Designing a minibinder against ferrous iron transport protein A

The binder covers a patch of ferrous iron transport protein A, from Bacillota, made up of the start of the chain, neighbouring strands and loops, and parts of short helices. This surface mixes charged side chains with nonpolar ones and exposed backbone. All structures and binding effects here are computed, and none is measured.

The target sequence: MEVLTLRDAKIGESYRVKRISGQGAVKRRIMDMGLTKNAGFTVVKVAPLGDPVQIHLRGYQLSLRKQDAEMVQIEPIDASEIEDN

The starting binder, 92 residues long and our first lead: GELYELALFLRSFRGEPGIELTAELAIDEDGEPLAKAIIYSKRLGEKVVLIIWIEDGEFILSYETAERTRYFEFETIREVKEFIRKVIKEWQ

A model of the two together, with the target as the first chain:
């Protein structure tokens, strides 16, 4: 079964992080930005060709290049499931 | 283990018509095992990189092409092998 990634995410939709793929420093950098397992977020902007992707996470906004967004596996959730803290 | 078995399964496709293939069992930067194959299609003039590992009791497969990387989940090694066969057929 194919898994969605943040590159596939749609504007206005909410998701949670399922896992971070990849290795080493890139994976650690993504996790340090707060994209850890079960983190909830909403997609606020997707530039042409899917690069970059901008999300709202825990009161701040992050932009990810499509290469990094591909490493973030996600699943859809309702916005009501996102923790406000 | 199962990733070693998958690496051997991937290697069994060496010599298949229309492709060039390498496969190995490797260790990631965190010391976790993974099976890796690089499949070059003579017909398409392109390659796909497959990496398989186990996480939370499931097989995770990354499918990397020049355009993007896609991910797949499987519960059993048999399902992974079936998917690999489809990839080989598709890239021949």
């Amino acid at each position: 079964m194919e898994v969605l990634t943040l590159r596939d995410a749609k504007i206005g939709e909410s998701y949670r992080v399922k896992r971070i793929s990849g290795q080493g420093a890139v994976k650690r950098r993504i996790m340090d930005m707060g994209l850890t397992k079960n983190a909830g977020f909403t997609v606020v902007k997707v530039a042409p060709l899917g690069d970059p992707v901008q999300i709202h996470l825990r009161g701040y906004q992050l932009s990810l290049r499509k290469q990094d967004a591909e490493m973030v596996q996600i699943e859809p959730i309702d916005a009501s499931e996102i923790e406000d803290n | 283990g199962e990733l070693y078995e998958l690496a051997l399964f991937l290697r069994s496709f060496r010599g298949e018509p229309g492709i060039e293939l390498t496969a190995e069992l490797a260790i990631d930067e965190d010391g976790e095992p993974l099976a890796k194959a690089i499949i070059y299609s003579k017909r398409l003039g392109e390659k796909v990189v497959l990496i398989i590992w186990i996480e939370d009791g499931e097989f995770i497969l990354s499918y990397e092409t020049a355009e993007r990387t896609r991910y797949f989940e499987f519960e059993t090694i048999r399902e992974v092998k079936e998917f690999i066969r489809k990839v080989i057929k598709e890239w021949q």

The binder's fifth strand pairs with the target's backbone. There Tyr71 bonds to target Val3 and rests against Thr5, Ser21 and Gln73, while Phe72 lies against target Met1 and Glu2. Binder Glu73 bonds to the target's Met1 backbone, touches Val3 and forms salt bridges with Lys18 and Arg19. A quick check on Tyr71→Val, Phe72→Tyr and Glu73→Gln: gain, loss or wash? A large predicted loss, with no reliable binding arrangement. Losing a ring and a charge could each matter.

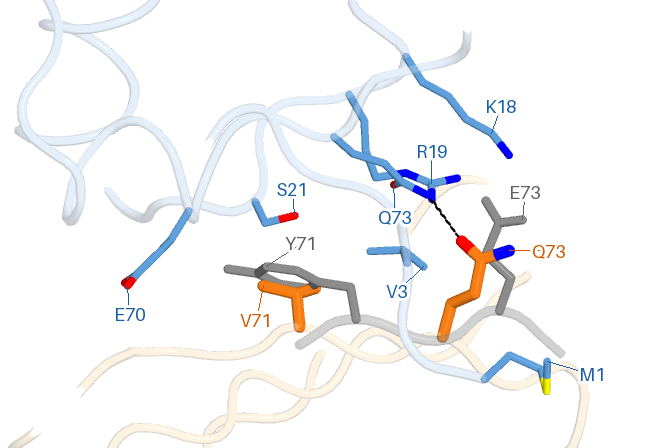
Tyr71→Val and Glu73→Gln near target Val3, Lys18 and Arg19, with old side chains gray, new ones orange and target residues blue. The close-ups each come from a single predicted structure, whose polar contacts are dashed; the text goes by what most predictions agree on, which may be fewer bonds.

Binder Glu58, on the fourth strand, only grazes target Arg19. Would Glu58→Leu bind better or worse than the current lead? Better, by prediction, and it becomes the lead. Leucine also just grazes Arg19, and binder Glu55 loses its salt bridge there, so the contacts do not explain the gain.

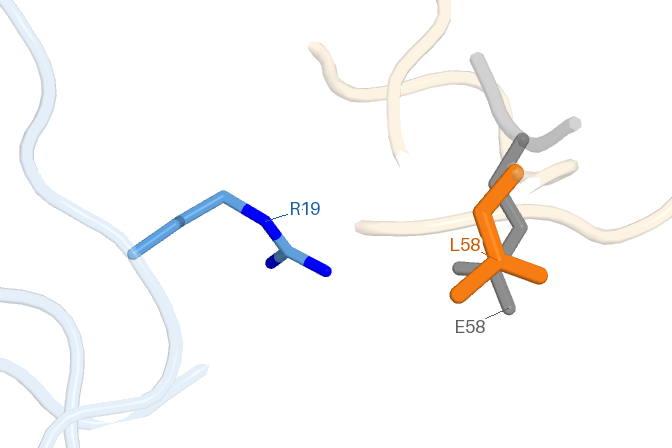
Glu58→Leu beside target Arg19.

Binder Asp28, on the first strand, leans on target Gln23, and Glu73 pairs with target Lys18 and Arg19. Suppose we introduce Asp28→Gln and Glu73→Leu: what happens to binding? It would probably weaken greatly. The candidate has no convincing placement, plausibly because leucine cannot balance those positive charges.

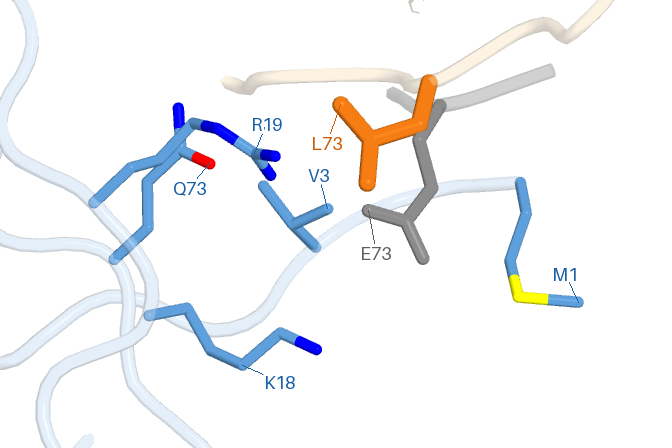
Glu73→Leu near target Met1, Val3, Lys18 and Arg19.

Binder Asp56, in a loop, forms a salt bridge with target Lys37, while Ile60, on the fourth strand, and Glu73 both meet target Arg19. Do Asp56→Trp, Ile60→Glu and Glu73→Leu leave affinity intact? No, predicted affinity drops steeply, and the docking is uncertain. The new acid at 60 apparently cannot make up for two lost acids and a nonpolar contact.

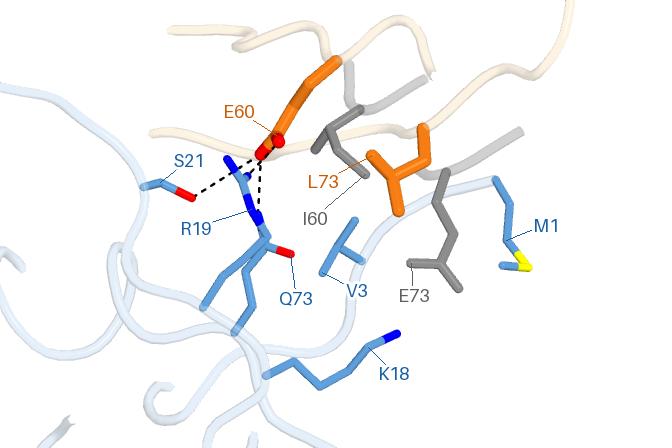
Glu73→Leu and Ile60→Glu near target Lys18, Arg19 and Ser21.

The binder's loop residue Glu29 touches target Gln23 and Gly24 and hydrogen-bonds to the Gly24 backbone. Its Glu55, on the third strand, lies against target Arg19. Is a candidate with Glu29→Trp and Glu55→Val going to bind worse? Yes, it is predicted to be far worse, with no dependable fit. Tryptophan may be too bulky and cannot accept that hydrogen bond, though valine could share the blame.

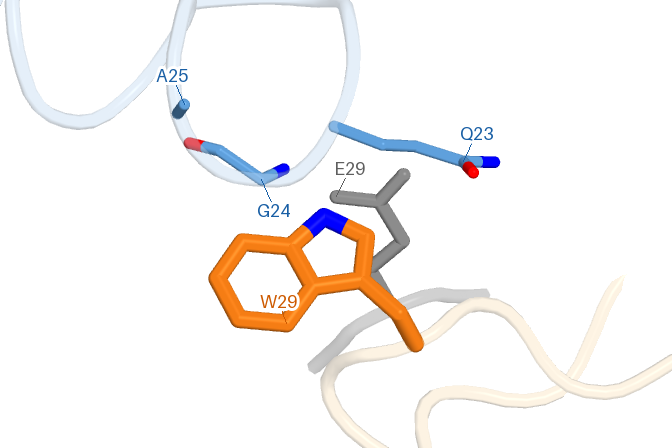
Glu29→Trp, laid onto the earlier design's pose, near target Gln23, Gly24 and Ala25.

Binder Arg68 pairs with target Asp8 while pressing against the like-charged Arg7. Further along, Phe72 covers target Met1 and Glu2, and Glu73 holds its salt bridges. What happens with Arg68→Met, Phe72→Tyr and Glu73→Lys? Binding likely falls sharply, and no trustworthy complex emerges. Lysine would face target Lys18 and Arg19, so repulsion is a reasonable suspect.

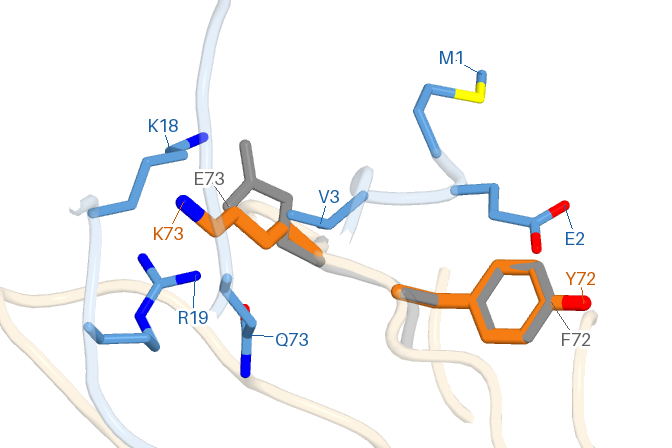
Glu73→Lys and Phe72→Tyr, laid onto the earlier design's pose, near target Met1, Glu2, Lys18 and Arg19.

In the current lead, Glu29 bonds to target Gly24, Asp56 pairs with target Lys37, and Leu58 brushes target Arg19. Are Glu29→Asp, Asp56→Asn and Leu58→Thr a gain, a loss or a wash? A predicted loss. Asp29 keeps the hydrogen bond, but both it and binder Asp28 leave target Gln23. Asn56 hardly reaches Lys37, and Thr58 makes no lasting contact. The broken Lys37 salt bridge may contribute, although binder Glu55 regains one with Arg19.

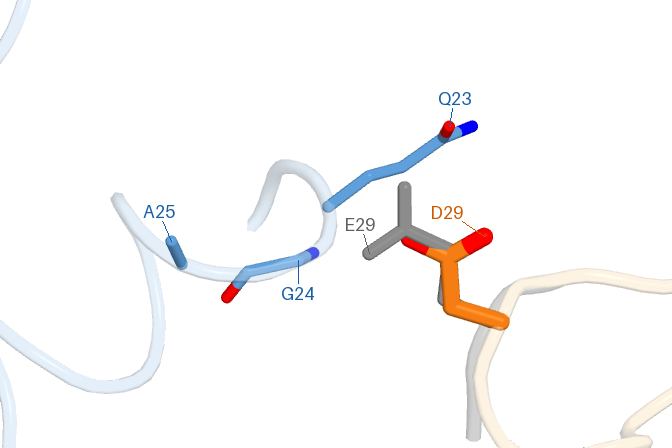
Glu29→Asp near target Gln23, Gly24 and Ala25.

Next to binder Glu73 and its two salt bridges, Phe74 skims target Met1. Would Glu73→Arg with Phe74→Lys bind better or worse? Far worse, the prediction says, and it cannot place the binder with assurance. Two added positive charges probably sit poorly near target Lys18 and Arg19.

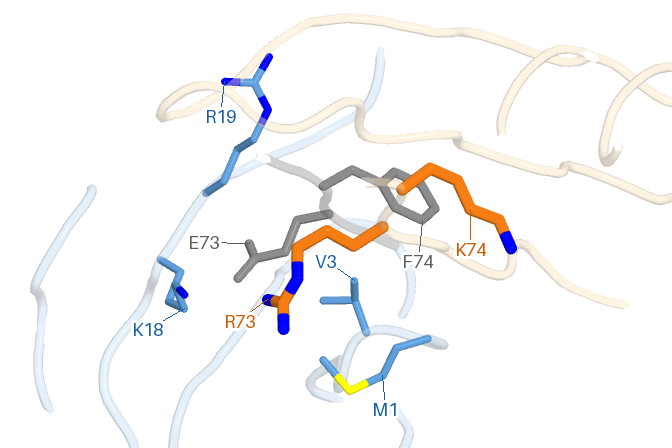
Glu73→Arg and Phe74→Lys near target Met1, Val3, Lys18 and Arg19.

Binder Glu29 still meets target Gln23 and Gly24, and Tyr71 rests against target Thr5, Ser21 and Gln73. Suppose we make Glu29→Asp and Tyr71→Phe: how does binding respond? It would likely improve, and this becomes the current lead. Asp29 keeps the Gly24 bond, though contact with Gln23 recedes. Phe71 keeps tyrosine's contacts and adds target Met71, while binder Thr69 gains contact with Met71 and a hydrogen bond to target Glu70. Dropping the hydroxyl may let the strand settle closer, but neither mutation is tested alone.

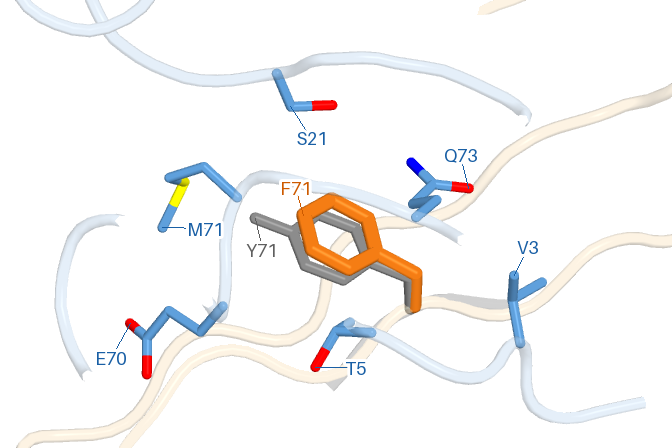
Tyr71→Phe among target Val3, Thr5, Ser21, Glu70, Met71 and Gln73.

Binder Ala26, on the first strand, has no regular target contact, Phe72 covers target Met1 and Glu2, and Phe74 skims Met1. Do Ala26→Ser, Phe72→Trp and Phe74→Trp leave affinity intact? Predicted affinity actually rises, so all three are carried forward. These positions keep the same partners, while binder Phe71 now also presses on target Val3 and Asp56 loses a salt bridge to target Arg19. Larger rings may cover the start of the target chain more fully.

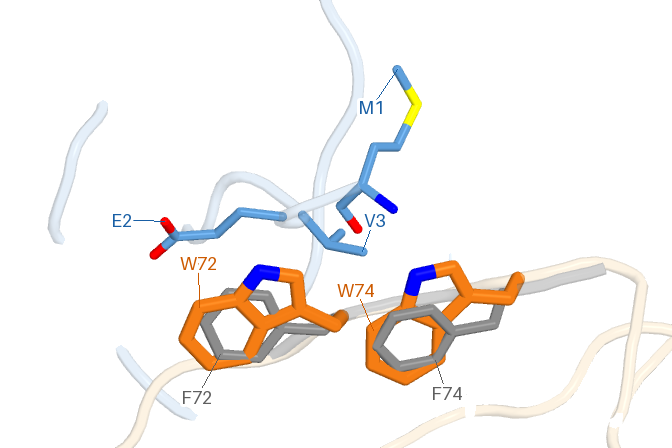
Phe72→Trp and Phe74→Trp near target Met1, Glu2 and Val3.

Binder Asp56 pairs with target Lys37, the loop residue Glu67 brushes target Arg7, and Glu73 pairs with target Lys18 and Arg19. Will Asp56→Arg, Glu67→Pro and Glu73→Ala bind worse? Yes, far worse by prediction, with no credible docking. Three acids disappear beside positive target residues, which probably spoils the charge match.

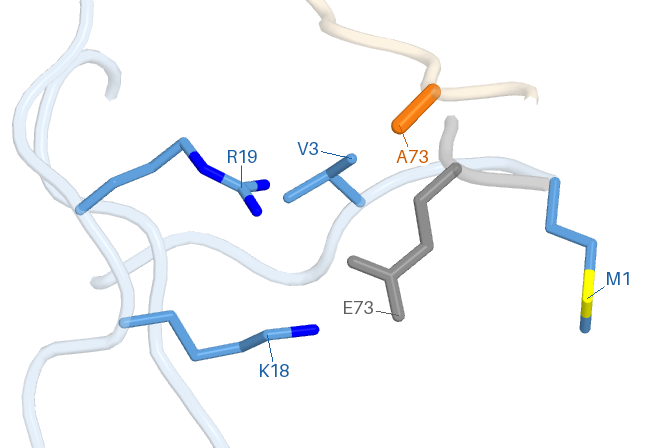
Glu73→Ala near target Met1, Val3, Lys18 and Arg19.

Binder Gly1 at the chain's tip, Ile51 on the third strand and Lys86 on the second helix have no lasting contact with the target. What happens with Gly1→Asp, Ile51→Ser and Lys86→Glu? Binding likely goes up, and this candidate takes the lead. The new residues also make no steady contact, so any explanation is indirect. Extra negative charge might suit the target's basic patch.

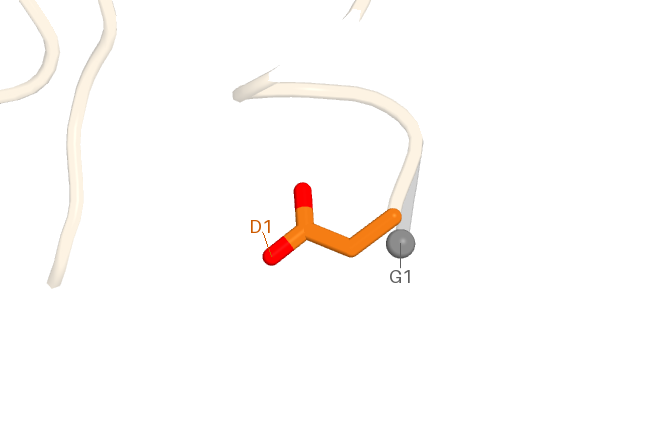
Gly1→Asp, with no target residue close enough to draw.

Binder Asp29 now touches target Gln23 and bonds to the Gly24 backbone. Is Asp29→Leu a gain, a loss or a wash? A predicted loss. Leucine keeps the Gln23 contact but loses the hydrogen bond. This mutation stands alone, so it suggests the position needs an acceptor, which both aspartate and glutamate supply.

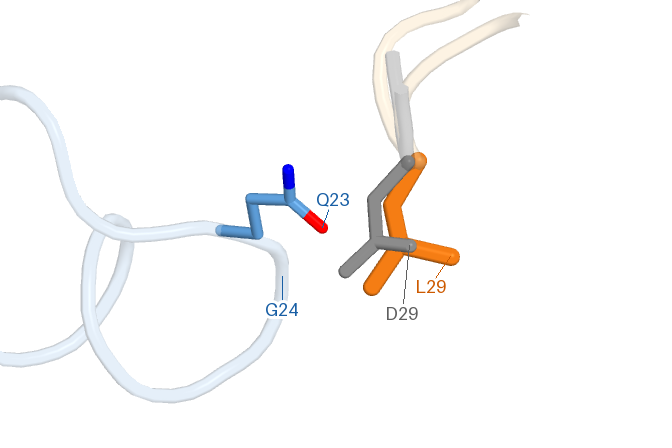
Asp29→Leu beside target Gln23 and Gly24.

Binder Arg70 forms a salt bridge with target Glu2, Trp72 covers target Met1 and Glu2, and Trp74 skims Met1. Would Arg70→Lys, Trp72→Phe and Trp74→Phe bind better or worse? Worse, according to the prediction. The smaller rings keep the same partners, but Lys70 scarcely reaches Glu2. The lost salt bridge, reduced ring area or both could be responsible.

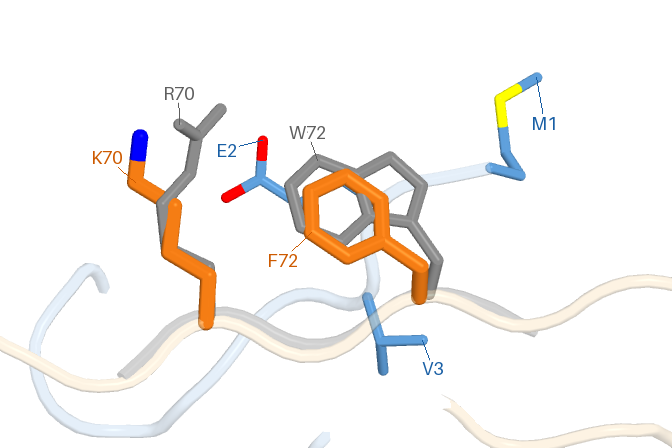
Trp72→Phe and Arg70→Lys near target Met1, Glu2 and Val3.

Binder Glu55 and, faintly, Leu58 touch target Arg19, while Phe71 nestles among target Val3, Thr5, Ser21, Met71 and Gln73. Suppose we introduce Glu55→Gln, Leu58→Phe and Phe71→Asn: what follows? Binding would probably weaken greatly. Positions 55 and 58 keep their contacts, but Asn71 retains only the Val3 backbone bond and contact with Gln73. Some contacts appear elsewhere, while others go, including the bond to target Gly24. A small polar side chain probably leaves the ring's site underfilled.

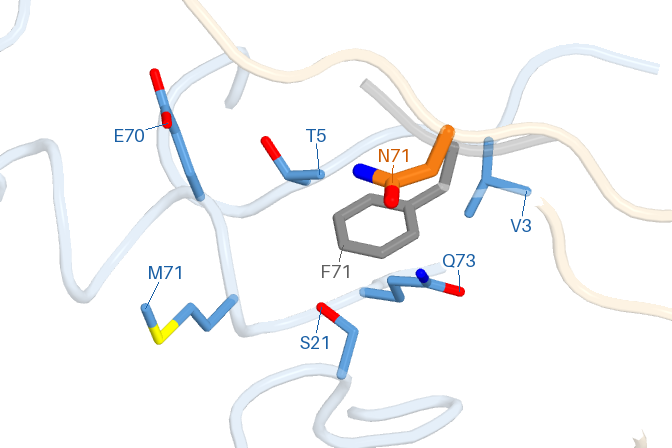
Phe71→Asn among target Val3, Thr5, Ser21, Met71 and Gln73.

Binder Asp56 now pairs with both target Arg19 and Lys37, Ile60 lies against Arg19, and Phe71 fills its site beside target Val3 and Met71. Do Asp56→Glu, Ile60→Ala and Phe71→Tyr leave affinity intact? No, predicted affinity drops steeply. Glu56 keeps only Lys37, Ala60 loses Arg19, and Tyr71 no longer nestles against Val3 or Met71. Binder Glu55 regains its Arg19 salt bridge, but the Gly24 bond goes. Looser packing at both 60 and 71 may explain the fall.

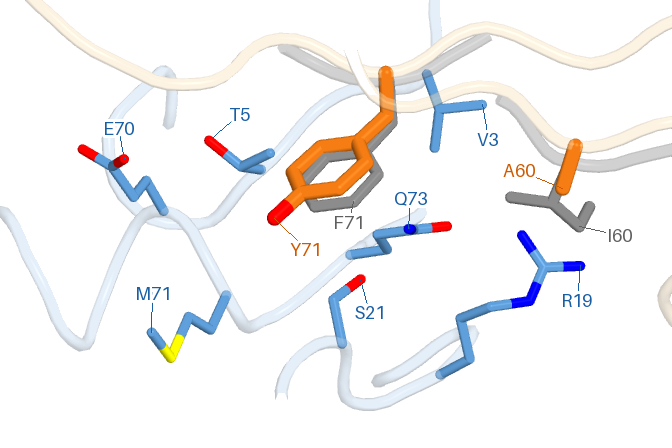
Phe71→Tyr and Ile60→Ala near target Val3, Arg19, Ser21 and Met71.

The best design is therefore the lead that gained Gly1→Asp, Ile51→Ser and Lys86→Glu, and it also carries Ala26→Ser, Glu29→Asp, Glu58→Leu, Tyr71→Phe, Phe72→Trp and Phe74→Trp. It is predicted to bind far better than the start, with a confidently modelled interface.

Its sequence: DELYELALFLRSFRGEPGIELTAELSIDDDGEPLAKAIIYSKRLGEKVVLSIWIEDGLFILSYETAERTRFWEWETIREVKEFIREVIKEWQ

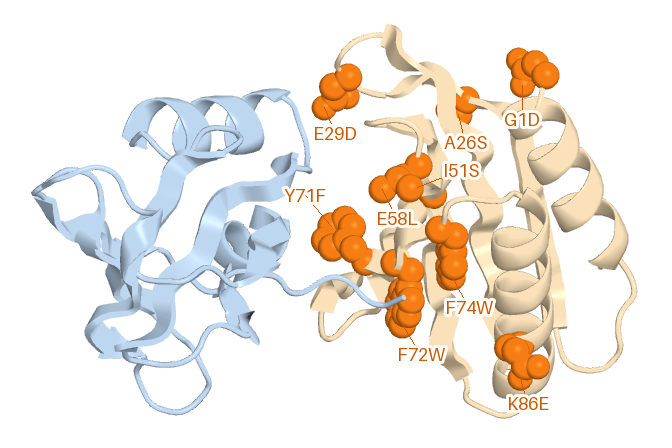
The final complex, with the target pale blue, the binder pale orange and side chains that differ from the start as orange spheres.

So what does this target want? The predictions favor a binder strand whose positions 71 and 73 pair with the backbone of target Val3 and Met1. Along it they favor phenylalanine at 71, large aromatics at 72 and 74, arginine at 70 for target Glu2, and glutamate at 73 for target Lys18 and Arg19. Every candidate lacking that glutamate fares far worse, though each carries other mutations too.

Around the strand, the predictions favor a hydrogen-bond acceptor at binder 29 for target Gly24, aspartate at 56 for target Lys37 and Arg19, and isoleucine at 60 and leucine at 58 beside Arg19. The final model also pairs binder Asp30 with target Lys27 and binder Arg68 with target Asp8. The predictions argue against neutral or positive residues at binder 73, small side chains at 71 and nonpolar ones at 29.